User: How does an antibody grip a surface that mixes exposed aromatic and aliphatic side chains with polar groups that give up water only at a cost? The target is a DUF3866 family protein from Promicromonosporaceae, possibly a single domain of it.

Target: MITWRTATVVSHAKAWTGAQELNVKLHTPLPGRPDDPHATVRALAYTQLVGTPHPGDHVLLNVSALARGLGTGGYALVVGLGQDSVAGP

Starting antibody Fv: VH: QVQLVESGPEMRKPGESLKISCKTSGYTSPDYLIAWVRQLPGKGLQWMGIILPEVNLKRYHPSVQGHVTMSTDSSLTTAYLQWSSLKASDTGIYYCARNEFDFESNRETISWGQGTLVTVSS VL: DIQLTQSPDSLAVSLGERATINCKSSQSLFDKYSGRNELAWYQHKSGQPPKLLFFWASNRVSGVSDRFSGSGSGTDFTLTIDNLQAEDVALYYCQHYKNKVGNFGQGTKLEIK

The two are predicted to dock like this:
Amino acid sequence: MITWRTATVVSHAKAWTGAQELNVKLHTPLPGRPDDPHATVRALAYTQLVGTPHPGDHVLLNVSALARGLGTGGYALVVGLGQDSVAGP
Amino acid sequence: QVQLVESGPEMRKPGESLKISCKTSGYTSPDYLIAWVRQLPGKGLQWMGIILPEVNLKRYHPSVQGHVTMSTDSSLTTAYLQWSSLKASDTGIYYCARNEFDFESNRETISWGQGTLVTVSS
Amino acid sequence: DIQLTQSPDSLAVSLGERATINCKSSQSLFDKYSGRNELAWYQHKSGQPPKLLFFWASNRVSGVSDRFSGSGSGTDFTLTIDNLQAEDVALYYCQHYKNKVGNFGQGTKLEIK
């Protein structure tokens, strides 16, 4: 099962040749974390796939690994860019 | 240590199909990308595209979009590059590359296959 | 689409001398938010896979000799090889990933004079 969220990019963090770490502010809390409604979490953009999101951009995230604490070491994964709206699951 | 083993050389005629492979062995991580780069005679290197196998996200160079398909097997250990109809201009050497990230140690490594020679001639 | 043009197409340089390879981009590769130029350099020897030398124009990959240097910004970039050695004979390529499309330059063949 895939869990999606939308978020706003706050800042860039560490970078690799083909990946950019981001700090993003979630628009809706992670599953099981209603007490942290606007969490800032770490996200990864594989820039050869989705480009480089910049501060202020809206992003669509796959948060499945982050919510379970598996896979990408606690990162949400950027799967798309959006400029105007928040899309719910 | 990660090793990429590409499938062997292929000879085909124009219009034939082909599927070549790039198998990863050794320690693996979900935090990696597979890129395909080919060397064409007289034209040098061409980046063909990239796939994130964990979630099957892909992006192709526009010049090969619609002509080739990148995919992975269900175990996520083998990446494929596939043509439904080869052209003579597809003759070249095809490299897979794996860019692996260790975000806890802030390290990255890039590993390459040895290349697959694809010859397409009538 | 961003095009990369290398110059020269080939060059021959004596052992111990300096080789200079230029790469010109049709558009700026500078990303103002990251402060980085999205350009890489590769070495490609016959019978071997390509080898990454530099990323972000000037950041040397671990294990690449300090005889190599990358420089430039915006649209104009340079790879310099000092004290040329026989093992440096190869094709050299610049590459970018700006706008989510990876393009290589046409390549530069480096030979020993």
């Amino acid at each position: 099962m895939i869990t999606w969220r939308t978020a706003t990019v706050v800042s860039h963090a560490k970078a690799w040749t083909g990946a950019q770490e981001l700090n993003v502010k979630l628009h809706t809390p992670l599953p099981g974390r209603p007490d942290d409604p606007h969490a800032t979490v770490r996200a990864l953009a594989y820039t050869q796939l989705v480009g480089t999101p910049h501060p202020g951009d809206h992003v669509l995230l796959n948060v499945s690994a982050l919510a379970r604490g598996l896979g990408t070491g606690g990162y949400a994964l950027v799967v798309g860019l959006g400029q105007d709206s928040v899309a719910g699951p | 240590q990660v090793q990429l083993v590409e499938s062997g050389p292929e000879m085909r005629k124009p219009g034939e199909s082909l599927k070549i492979s790039c198998k990863t062995s050794g320690y693996t991580s979900p935090d990696y990308l597979i890129a395909w780069v080919r060397q064409l005679p007289g034209k040098g290197l061409q980046w063909m595209g990239i796939i994130l196998p964990e979630v099957n996200l892909k992006r192709y160079h526009p010049s090969v979009q619609g002509h080739v398909t990148m995919s992975t097997d269900s175990s996520l250990t083998t990446a494929y590059l596939q043509w439904s109809s080869l052209k003579a201009s597809d003759t070249g050497i095809y490299y897979c590359a794996r860019n692996e990230f260790d975000f806890e140690s802030n390290r990255e490594t890039i590993s390459w296959g040895q290349g697959t020679l694809v010859t397409v001639s009538s | 689409d961003i095009q990369l043009t290398q110059s020269p197409d080939s060059l021959a340089v004596s052992l111990g001398e300096r080789a200079t390879i230029n790469c010109k981009s049709s558009q700026s590769l500078f990303d103002k938010y990251s402060g980085r130029n999205e350009l890489a350099w590769y070495q490609h020897k016959s019978g071997q896979p390509p080898k990454l030398l530099f990323f972000w124009a000037s950041n040397r990959v671990s294990g690449v000799s300090d005889r190599f240097s990358g420089s430039g910004s915006g649209t104009d970039f340079t790879l310099t090889i000092d004290n040329l050695q026989a093992e440096d004979v190869a094709l050299y390529y610049c590459q970018h990933y700006k706008n989510k499309v990876g393009n290589f330059g046409q390549g530069t063949k480096l030979e020993i004079k």

Advisor: It has to cover the greasy patches while finding partners for the polar groups it buries. All structures and outcomes here are computed predictions, untested by experiment. Numbering is sequential along each chain; antibody residues are marked heavy or light, and the rest are the target's.

User: Heavy Val55 in CDR-H2 touches target Leu77, and heavy Glu108 in CDR-H3 lies against Trp16 and hydrogen-bonds to Thr17. Evaluate heavy Val55Tyr/Glu108Ala: better binder, worse or equivalent?

Advisor: A better binder, as predicted, and it becomes the working design. The tyrosine keeps Leu77, while the alanine keeps Trp16 but releases Thr17, which light Tyr97 now touches. Heavy Trp47 gains a hydrogen bond to Gln48. Removing a partly buried charge may help, but neither mutation is isolated.

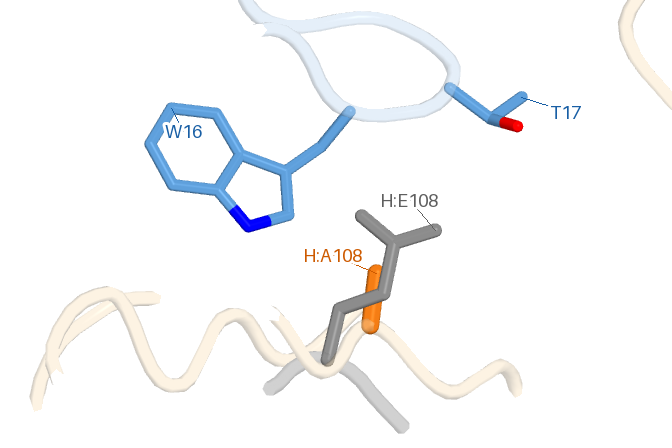
Heavy Glu108Ala beside target Trp16 and Thr17, with the old side chain gray, the new one orange and target residues blue. Only one of the repeated predictions is pictured each time, with dashes for its possible hydrogen bonds; a bond that most other predictions lack is treated as absent in the text.

User: In CDR-H3, heavy Phe101 rests on Trp16, Ala19 and Tyr46, and heavy Phe103 on Trp16, Leu44 and Tyr75. Does heavy Phe101His/Phe103Leu improve on the working design?

Advisor: No, predicted binding declines sharply. The histidine loses Ala19; the leucine meets Arg42 but loses Leu44 and a backbone hydrogen bond to Lys14. This patch probably prefers large nonpolar rings.

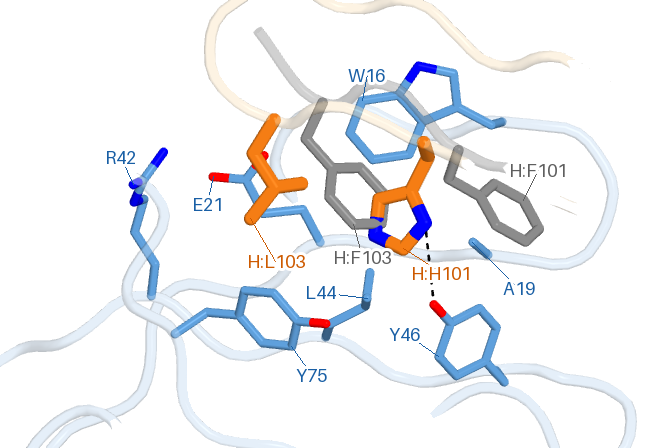
Heavy Phe101His/Phe103Leu with target Trp16, Ala19, Arg42, Leu44, Tyr46 and Tyr75.

User: Heavy Tyr55 leans on Leu77. Does heavy Tyr55Asp weaken or strengthen the association?

Advisor: It is predicted to do neither, so tyrosine stays. Aspartate still touches Leu77, suggesting that the ring is dispensable here.

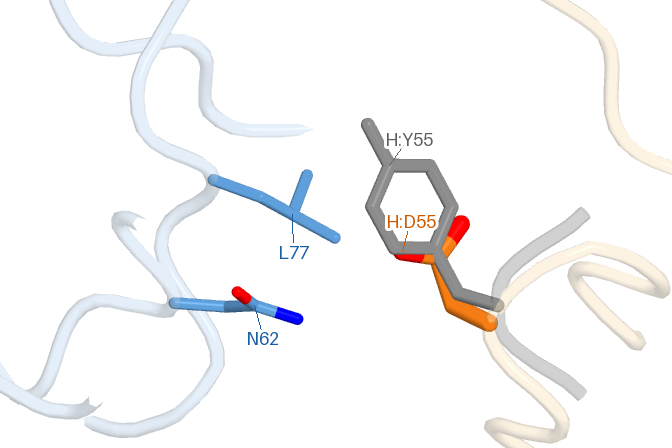
Heavy Tyr55Asp near target Asn62 and Leu77.

User: Besides that Leu77 contact, heavy Glu104 in CDR-H3 grazes Thr72 and Gly73. What is the expected outcome of heavy Tyr55Val/Glu104Ser?

Advisor: Probably much diminished binding, with no reliable placement of the antibody. Valine was compatible with the starting complex and the glutamate made little contact, so the size of the loss is unexplained.

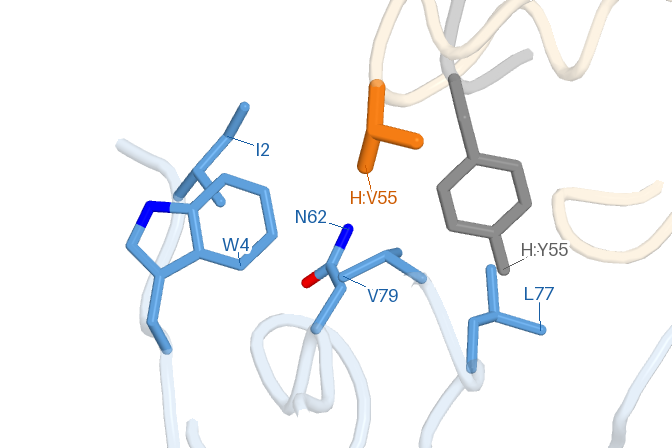
Heavy Tyr55Val with target Asn62, Leu77 and Val79.

User: Heavy Asn56 in CDR-H2 has no lasting contact with the target. How does heavy Asn56Ala rate?

Advisor: As a worse binder, by prediction. Alanine makes no steady contact either, but heavy Leu57 leaves Val86 and light Lys100 loses its salt bridge to Asp84. The asparagine may help shape its loop.

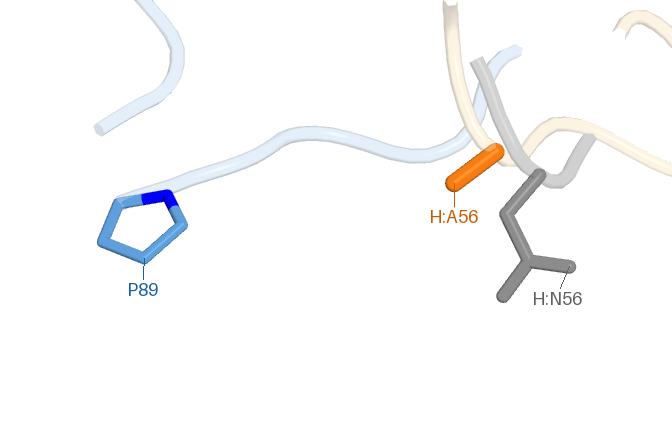
Heavy Asn56Ala near target Pro89.

User: Back at heavy Tyr55, against Leu77, does heavy Tyr55Arg improve binding?

Advisor: No, predicted binding falls steeply, and the docking becomes uncertain. Since aspartate is tolerated, charge as such is not the explanation; arginine's length or positive sign may be.

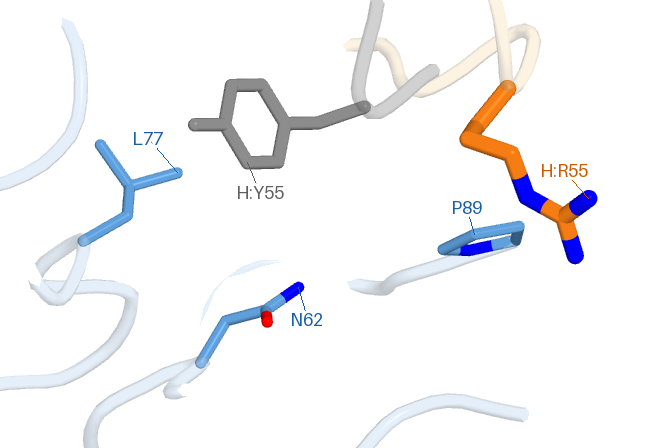
Heavy Tyr55Arg, overlaid on the working design's pose, with target Asn62, Leu77 and Pro89.

User: Heavy Phe101 sits among Trp16, Ala19 and Tyr46. Does heavy Phe101Glu weaken or strengthen the association?

Advisor: It greatly weakens the predicted association, leaving no dependable arrangement. A carboxylate here would probably have to shed water without a compensating partner, and it cannot replace the ring's broad nonpolar face.

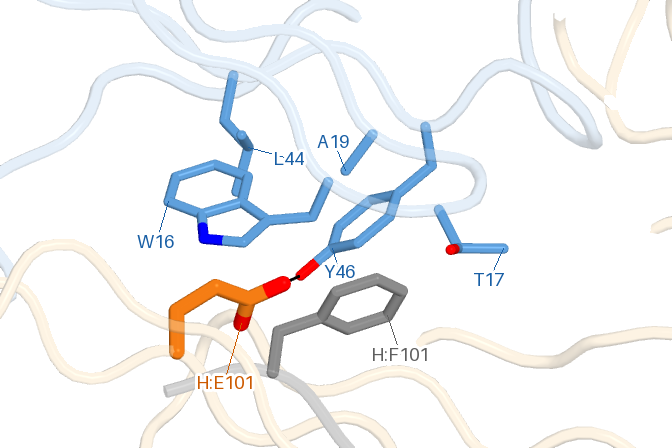
Heavy Phe101Glu with target Trp16, Ala19, Leu44 and Tyr46.

User: Heavy Asp31 in CDR-H1 brushes Tyr46, and light Ser34 in CDR-L1 just reaches His12 and Gln20. What is expected of heavy Asp31His with light Ser34Gln?

Advisor: Probably improved binding, and this is the new working design. The histidine remains marginal, while the glutamine settles against His12 and hydrogen-bonds to Gln20. Heavy Trp47 loses its bond to Gln48. The longer polar side chain plausibly bridges a gap, though the histidine may contribute too.

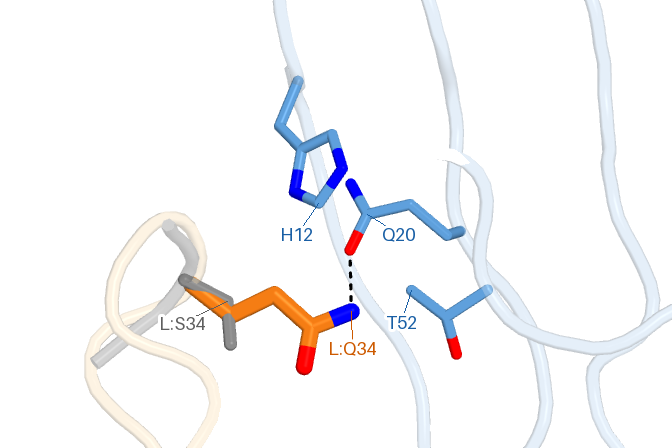
Light Ser34Gln with target His12, Gln20 and Thr52.

User: Heavy Phe101 now covers Trp16, Gly18, Ala19 and Tyr46, and light Tyr33 in CDR-L1 covers His12, His54 and Pro55. Is heavy Phe101Asp with light Tyr33Thr better, worse or equivalent?

Advisor: A far worse binder in the prediction, without a trustworthy docked structure. The result echoes glutamate at heavy 101, so the acid could suffice to explain it. The cost of losing the tyrosine remains unknown.

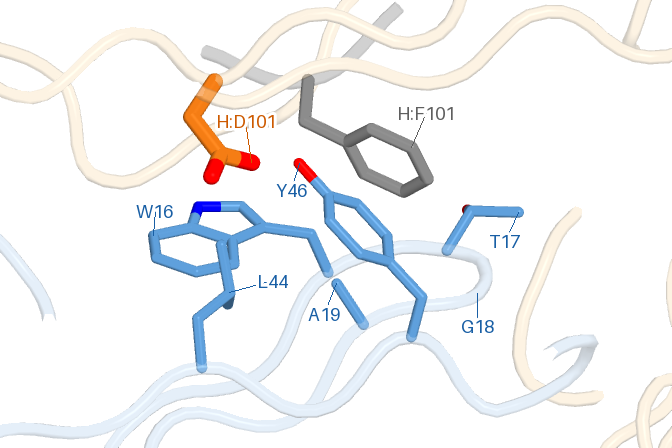
Heavy Phe101Asp with target Trp16, Gly18, Ala19 and Tyr46.

User: Light Lys98 in CDR-L3 hydrogen-bonds to Thr52 through its backbone. Does light Lys98Ser improve binding?

Advisor: Yes, predicted binding improves, and the serine joins the working design. It keeps that bond and adds a backbone-to-backbone one with Thr52, while heavy Trp47 regains its bond to Gln48. A short side chain probably lets the two main chains approach more closely.

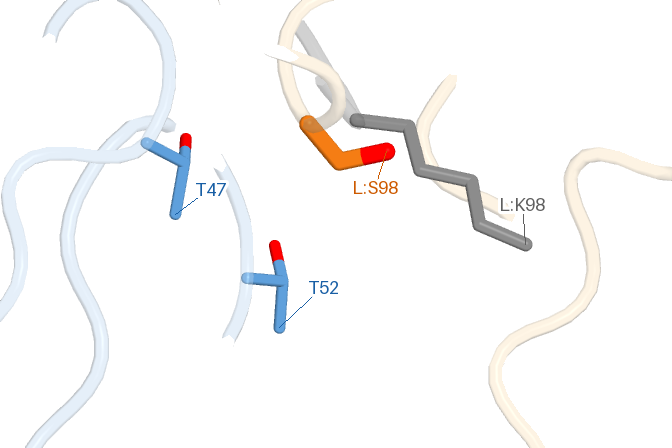
Light Lys98Ser beside target Thr47 and Thr52.

User: Heavy Asn99 in CDR-H3 skims Thr17 and Gln48. Light Tyr97 in CDR-L3 presses on both, and its backbone bonds to Thr47. Does heavy Asn99Gly with light Tyr97Asn weaken or strengthen the association?

Advisor: The prediction is that it weakens it. The glycine has no steady contact, and the new asparagine keeps Thr47 and Gln48 but loses Thr17. Heavy Asp102 and Ser105 also lose backbone hydrogen bonds to Trp16. A looser CDR-H3, the missing ring or both could be responsible.

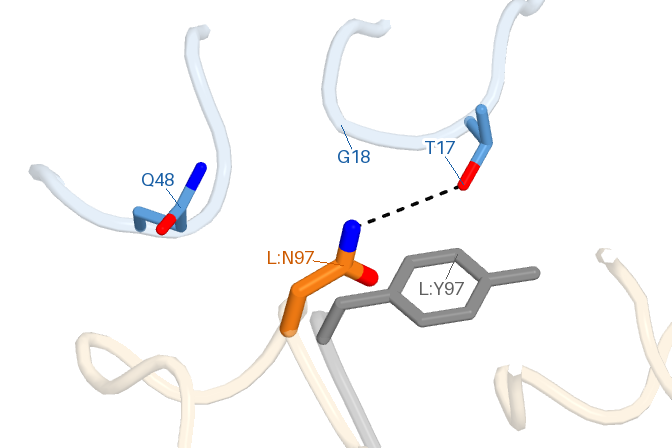
Light Tyr97Asn with target Thr17, Gly18 and Gln48.

User: Heavy Tyr55 touches Leu77, and light Ser98 pairs with the backbone of Thr52. What is the expected outcome of heavy Tyr55Asp with light Ser98Lys?

Advisor: Probably greatly diminished binding. The aspartate keeps Leu77 and bonds to Asn62, but the lysine loses hold of Thr52 and the antibody shifts. Heavy Leu57 and Arg59 leave Leu49, and the arginine loses its salt bridge to Asp84. Restoring lysine undoes an earlier gain, although aspartate, neutral before, may add to the cost in this setting.

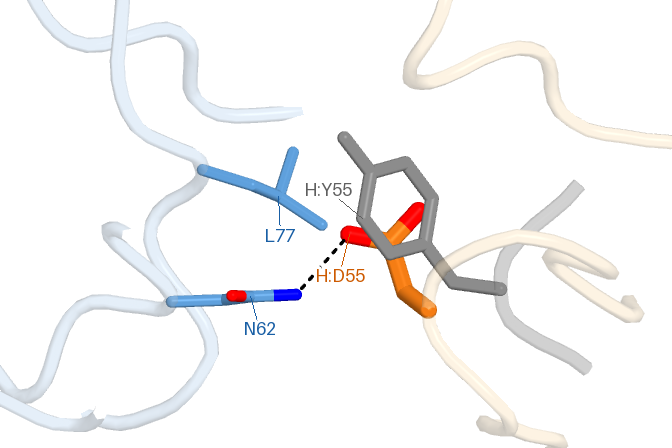
Heavy Tyr55Asp beside target Asn62 and Leu77.

User: Heavy Ile50 in CDR-H2 lies against Gln48 and Leu49 of the target's short helix. Evaluate heavy Ile50Phe.

Advisor: A much worse binder, according to the prediction. Phenylalanine touches the same residues, but heavy Leu57 loses Leu49 and Val86, and heavy Arg59 loses Asp84. The ring is probably too bulky and displaces its neighbors.

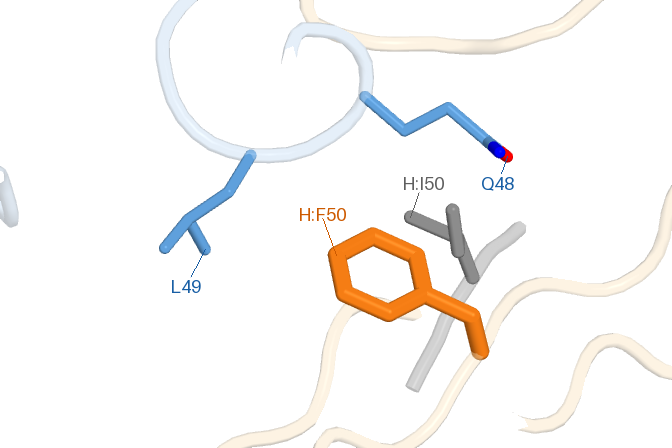
Heavy Ile50Phe against target Gln48 and Leu49.

User: Light Tyr97 contacts Thr17, Thr47 and Gln48, and light Ser98 bonds to Thr52. Does light Tyr97Phe/Ser98Thr improve binding?

Advisor: No, predicted binding is on a par, and the working design stands. Phenylalanine preserves the tyrosine's contacts and threonine adds a hydrogen bond to Thr52, while light Phe55 and Trp56 lose Thr17 and heavy Trp47 loses its bond to Gln48. The tyrosine hydroxyl seems unnecessary, unless the two changes offset each other.

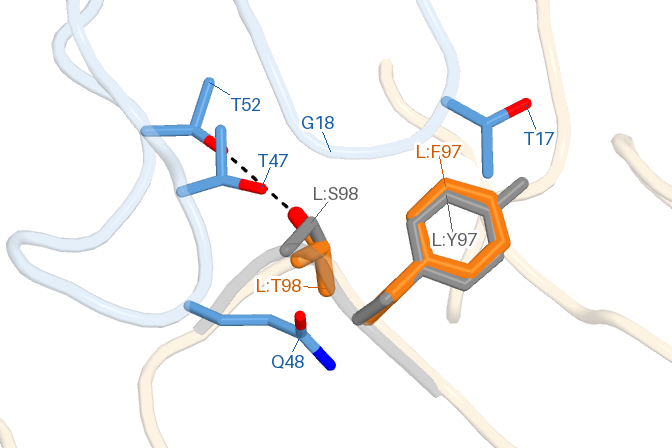
Light Tyr97Phe/Ser98Thr with target Thr17, Thr47, Gln48 and Thr52.

User: The backbone of heavy Ser105 in CDR-H3 bonds to Trp16. Light Lys100 in CDR-L3 bonds to the backbone of Thr47, touches Val50 and forms a salt bridge with Asp84. Does heavy Ser105Asp with light Lys100Met weaken or strengthen the association?

Advisor: It markedly weakens the modelled association. Methionine keeps Thr47 and Val50 but cannot pair with Asp84, which heavy Arg59 also releases. The new aspartate loses the bond to Trp16, as does heavy Asp102. Two regions are disturbed, and either could account for the drop.

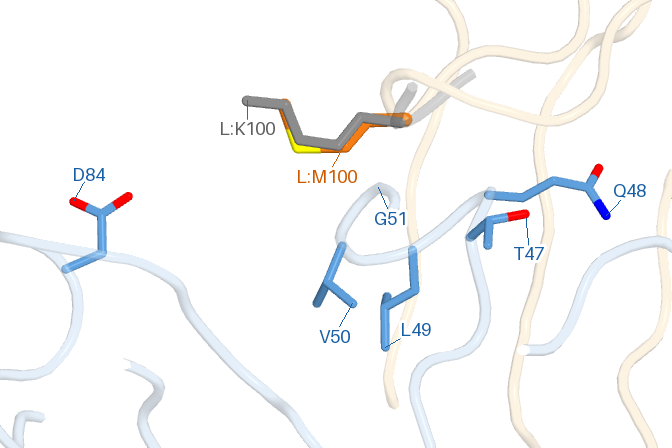
Light Lys100Met with target Thr47, Val50 and Asp84.

User: Heavy Leu57 in CDR-H2 nestles against Leu49 and Val86. What is expected of heavy Leu57Phe?

Advisor: Probably far poorer binding. The ring keeps both and reaches Val79 too, yet heavy Arg59 loses Asp84, and backbone bonds from heavy Asp102 to Trp16 and light Ser98 to Thr52 are lost. Extra bulk seems to gain local contact at the expense of the overall fit.

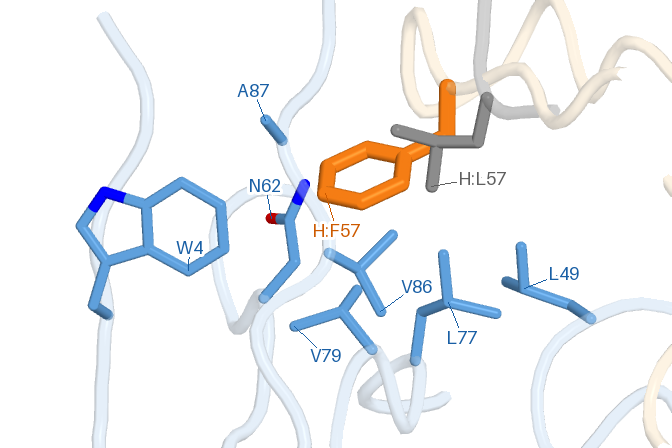
Heavy Leu57Phe with target Leu49, Val79 and Val86.

User: Light Ser98 bonds to Thr52, and light Gly102 in CDR-L3 only grazes Gln48. Is light Ser98Lys/Gly102Pro better, worse or equivalent?

Advisor: It is predicted to be a worse binder. Proline rests on Gln48, but the lysine hardly reaches Thr52, and light Tyr97 loses Gln48 and its bond to Thr47. The lysine alone could explain this, though proline may also distort the loop.

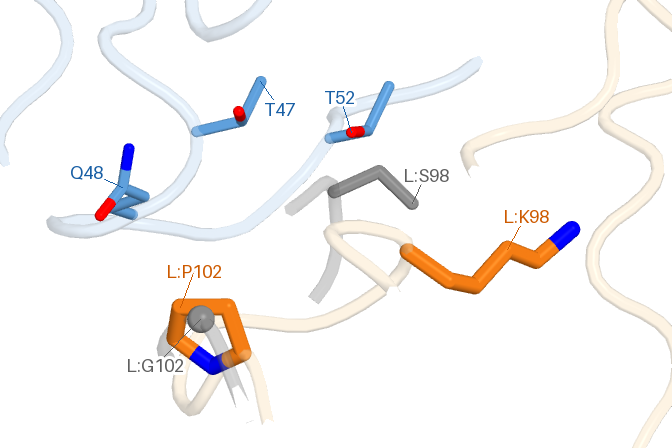
Light Ser98Lys/Gly102Pro with target Thr47, Gln48 and Thr52.

User: Heavy Ile50 touches Gln48 and Leu49, and light Tyr97 touches Thr17, Thr47 and Gln48. Does heavy Ile50Ser with light Tyr97Phe improve binding?

Advisor: No, predicted binding declines. Serine hydrogen-bonds to Gln48 but gives up Leu49, the phenylalanine retains only Gln48, and heavy Arg59 loses Asp84. Because this phenylalanine was tolerated in another pairing, the serine is the likelier cause, perhaps because it covers the helix poorly.

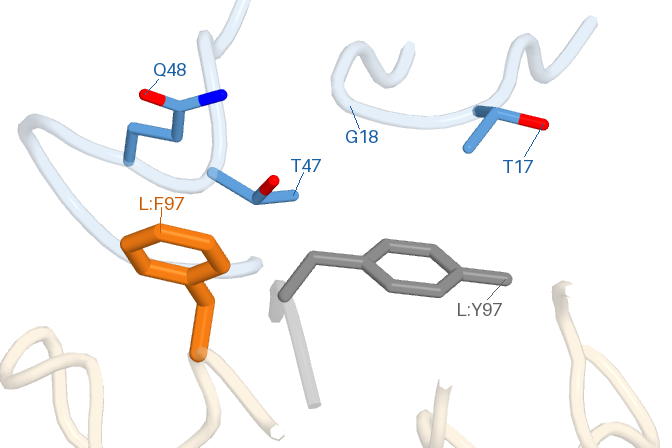
Light Tyr97Phe with target Thr17, Gly18, Thr47 and Gln48.

User: Which design comes out best overall, and what does this target want?

Advisor: The best carries heavy Asp31His/Val55Tyr/Glu108Ala and light Ser34Gln/Lys98Ser. It is predicted to bind far better than the starting antibody, with a confidently modelled interface.

Final design: VH: QVQLVESGPEMRKPGESLKISCKTSGYTSPHYLIAWVRQLPGKGLQWMGIILPEYNLKRYHPSVQGHVTMSTDSSLTTAYLQWSSLKASDTGIYYCARNEFDFESNRATISWGQGTLVTVSS VL: DIQLTQSPDSLAVSLGERATINCKSSQSLFDKYQGRNELAWYQHKSGQPPKLLFFWASNRVSGVSDRFSGSGSGTDFTLTIDNLQAEDVALYYCQHYSNKVGNFGQGTKLEIK

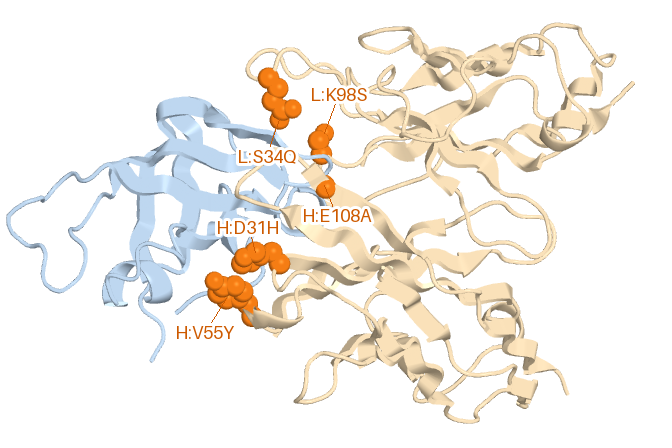
The whole final complex, with the target pale blue, the antibody pale orange and side chains that differ from the start as orange spheres.

The predictions favor large nonpolar rings at heavy 101 and 103, over the patch formed by target Trp16, Leu44, Tyr46 and Tyr75. Around Leu49, they favor medium aliphatic side chains: isoleucine at heavy 50 and leucine at heavy 57.

For the polar parts, they favor a small residue at light 98 that permits backbone pairing with Thr52. With less certainty, since the evidence is indirect or comes from paired mutations, they favor glutamine at light 34 facing Gln20, a ring at light 97, alanine at heavy 108, and positive charges at heavy 59 and light 100 facing Asp84.

The changes they disfavor are acids at heavy 101, phenylalanine at heavy 50 or 57, arginine at heavy 55 and lysine at light 98. They also favor keeping heavy Asn56, which seems to matter without steadily touching the target. An added contact is worth little here if it unsettles the rest of the interface.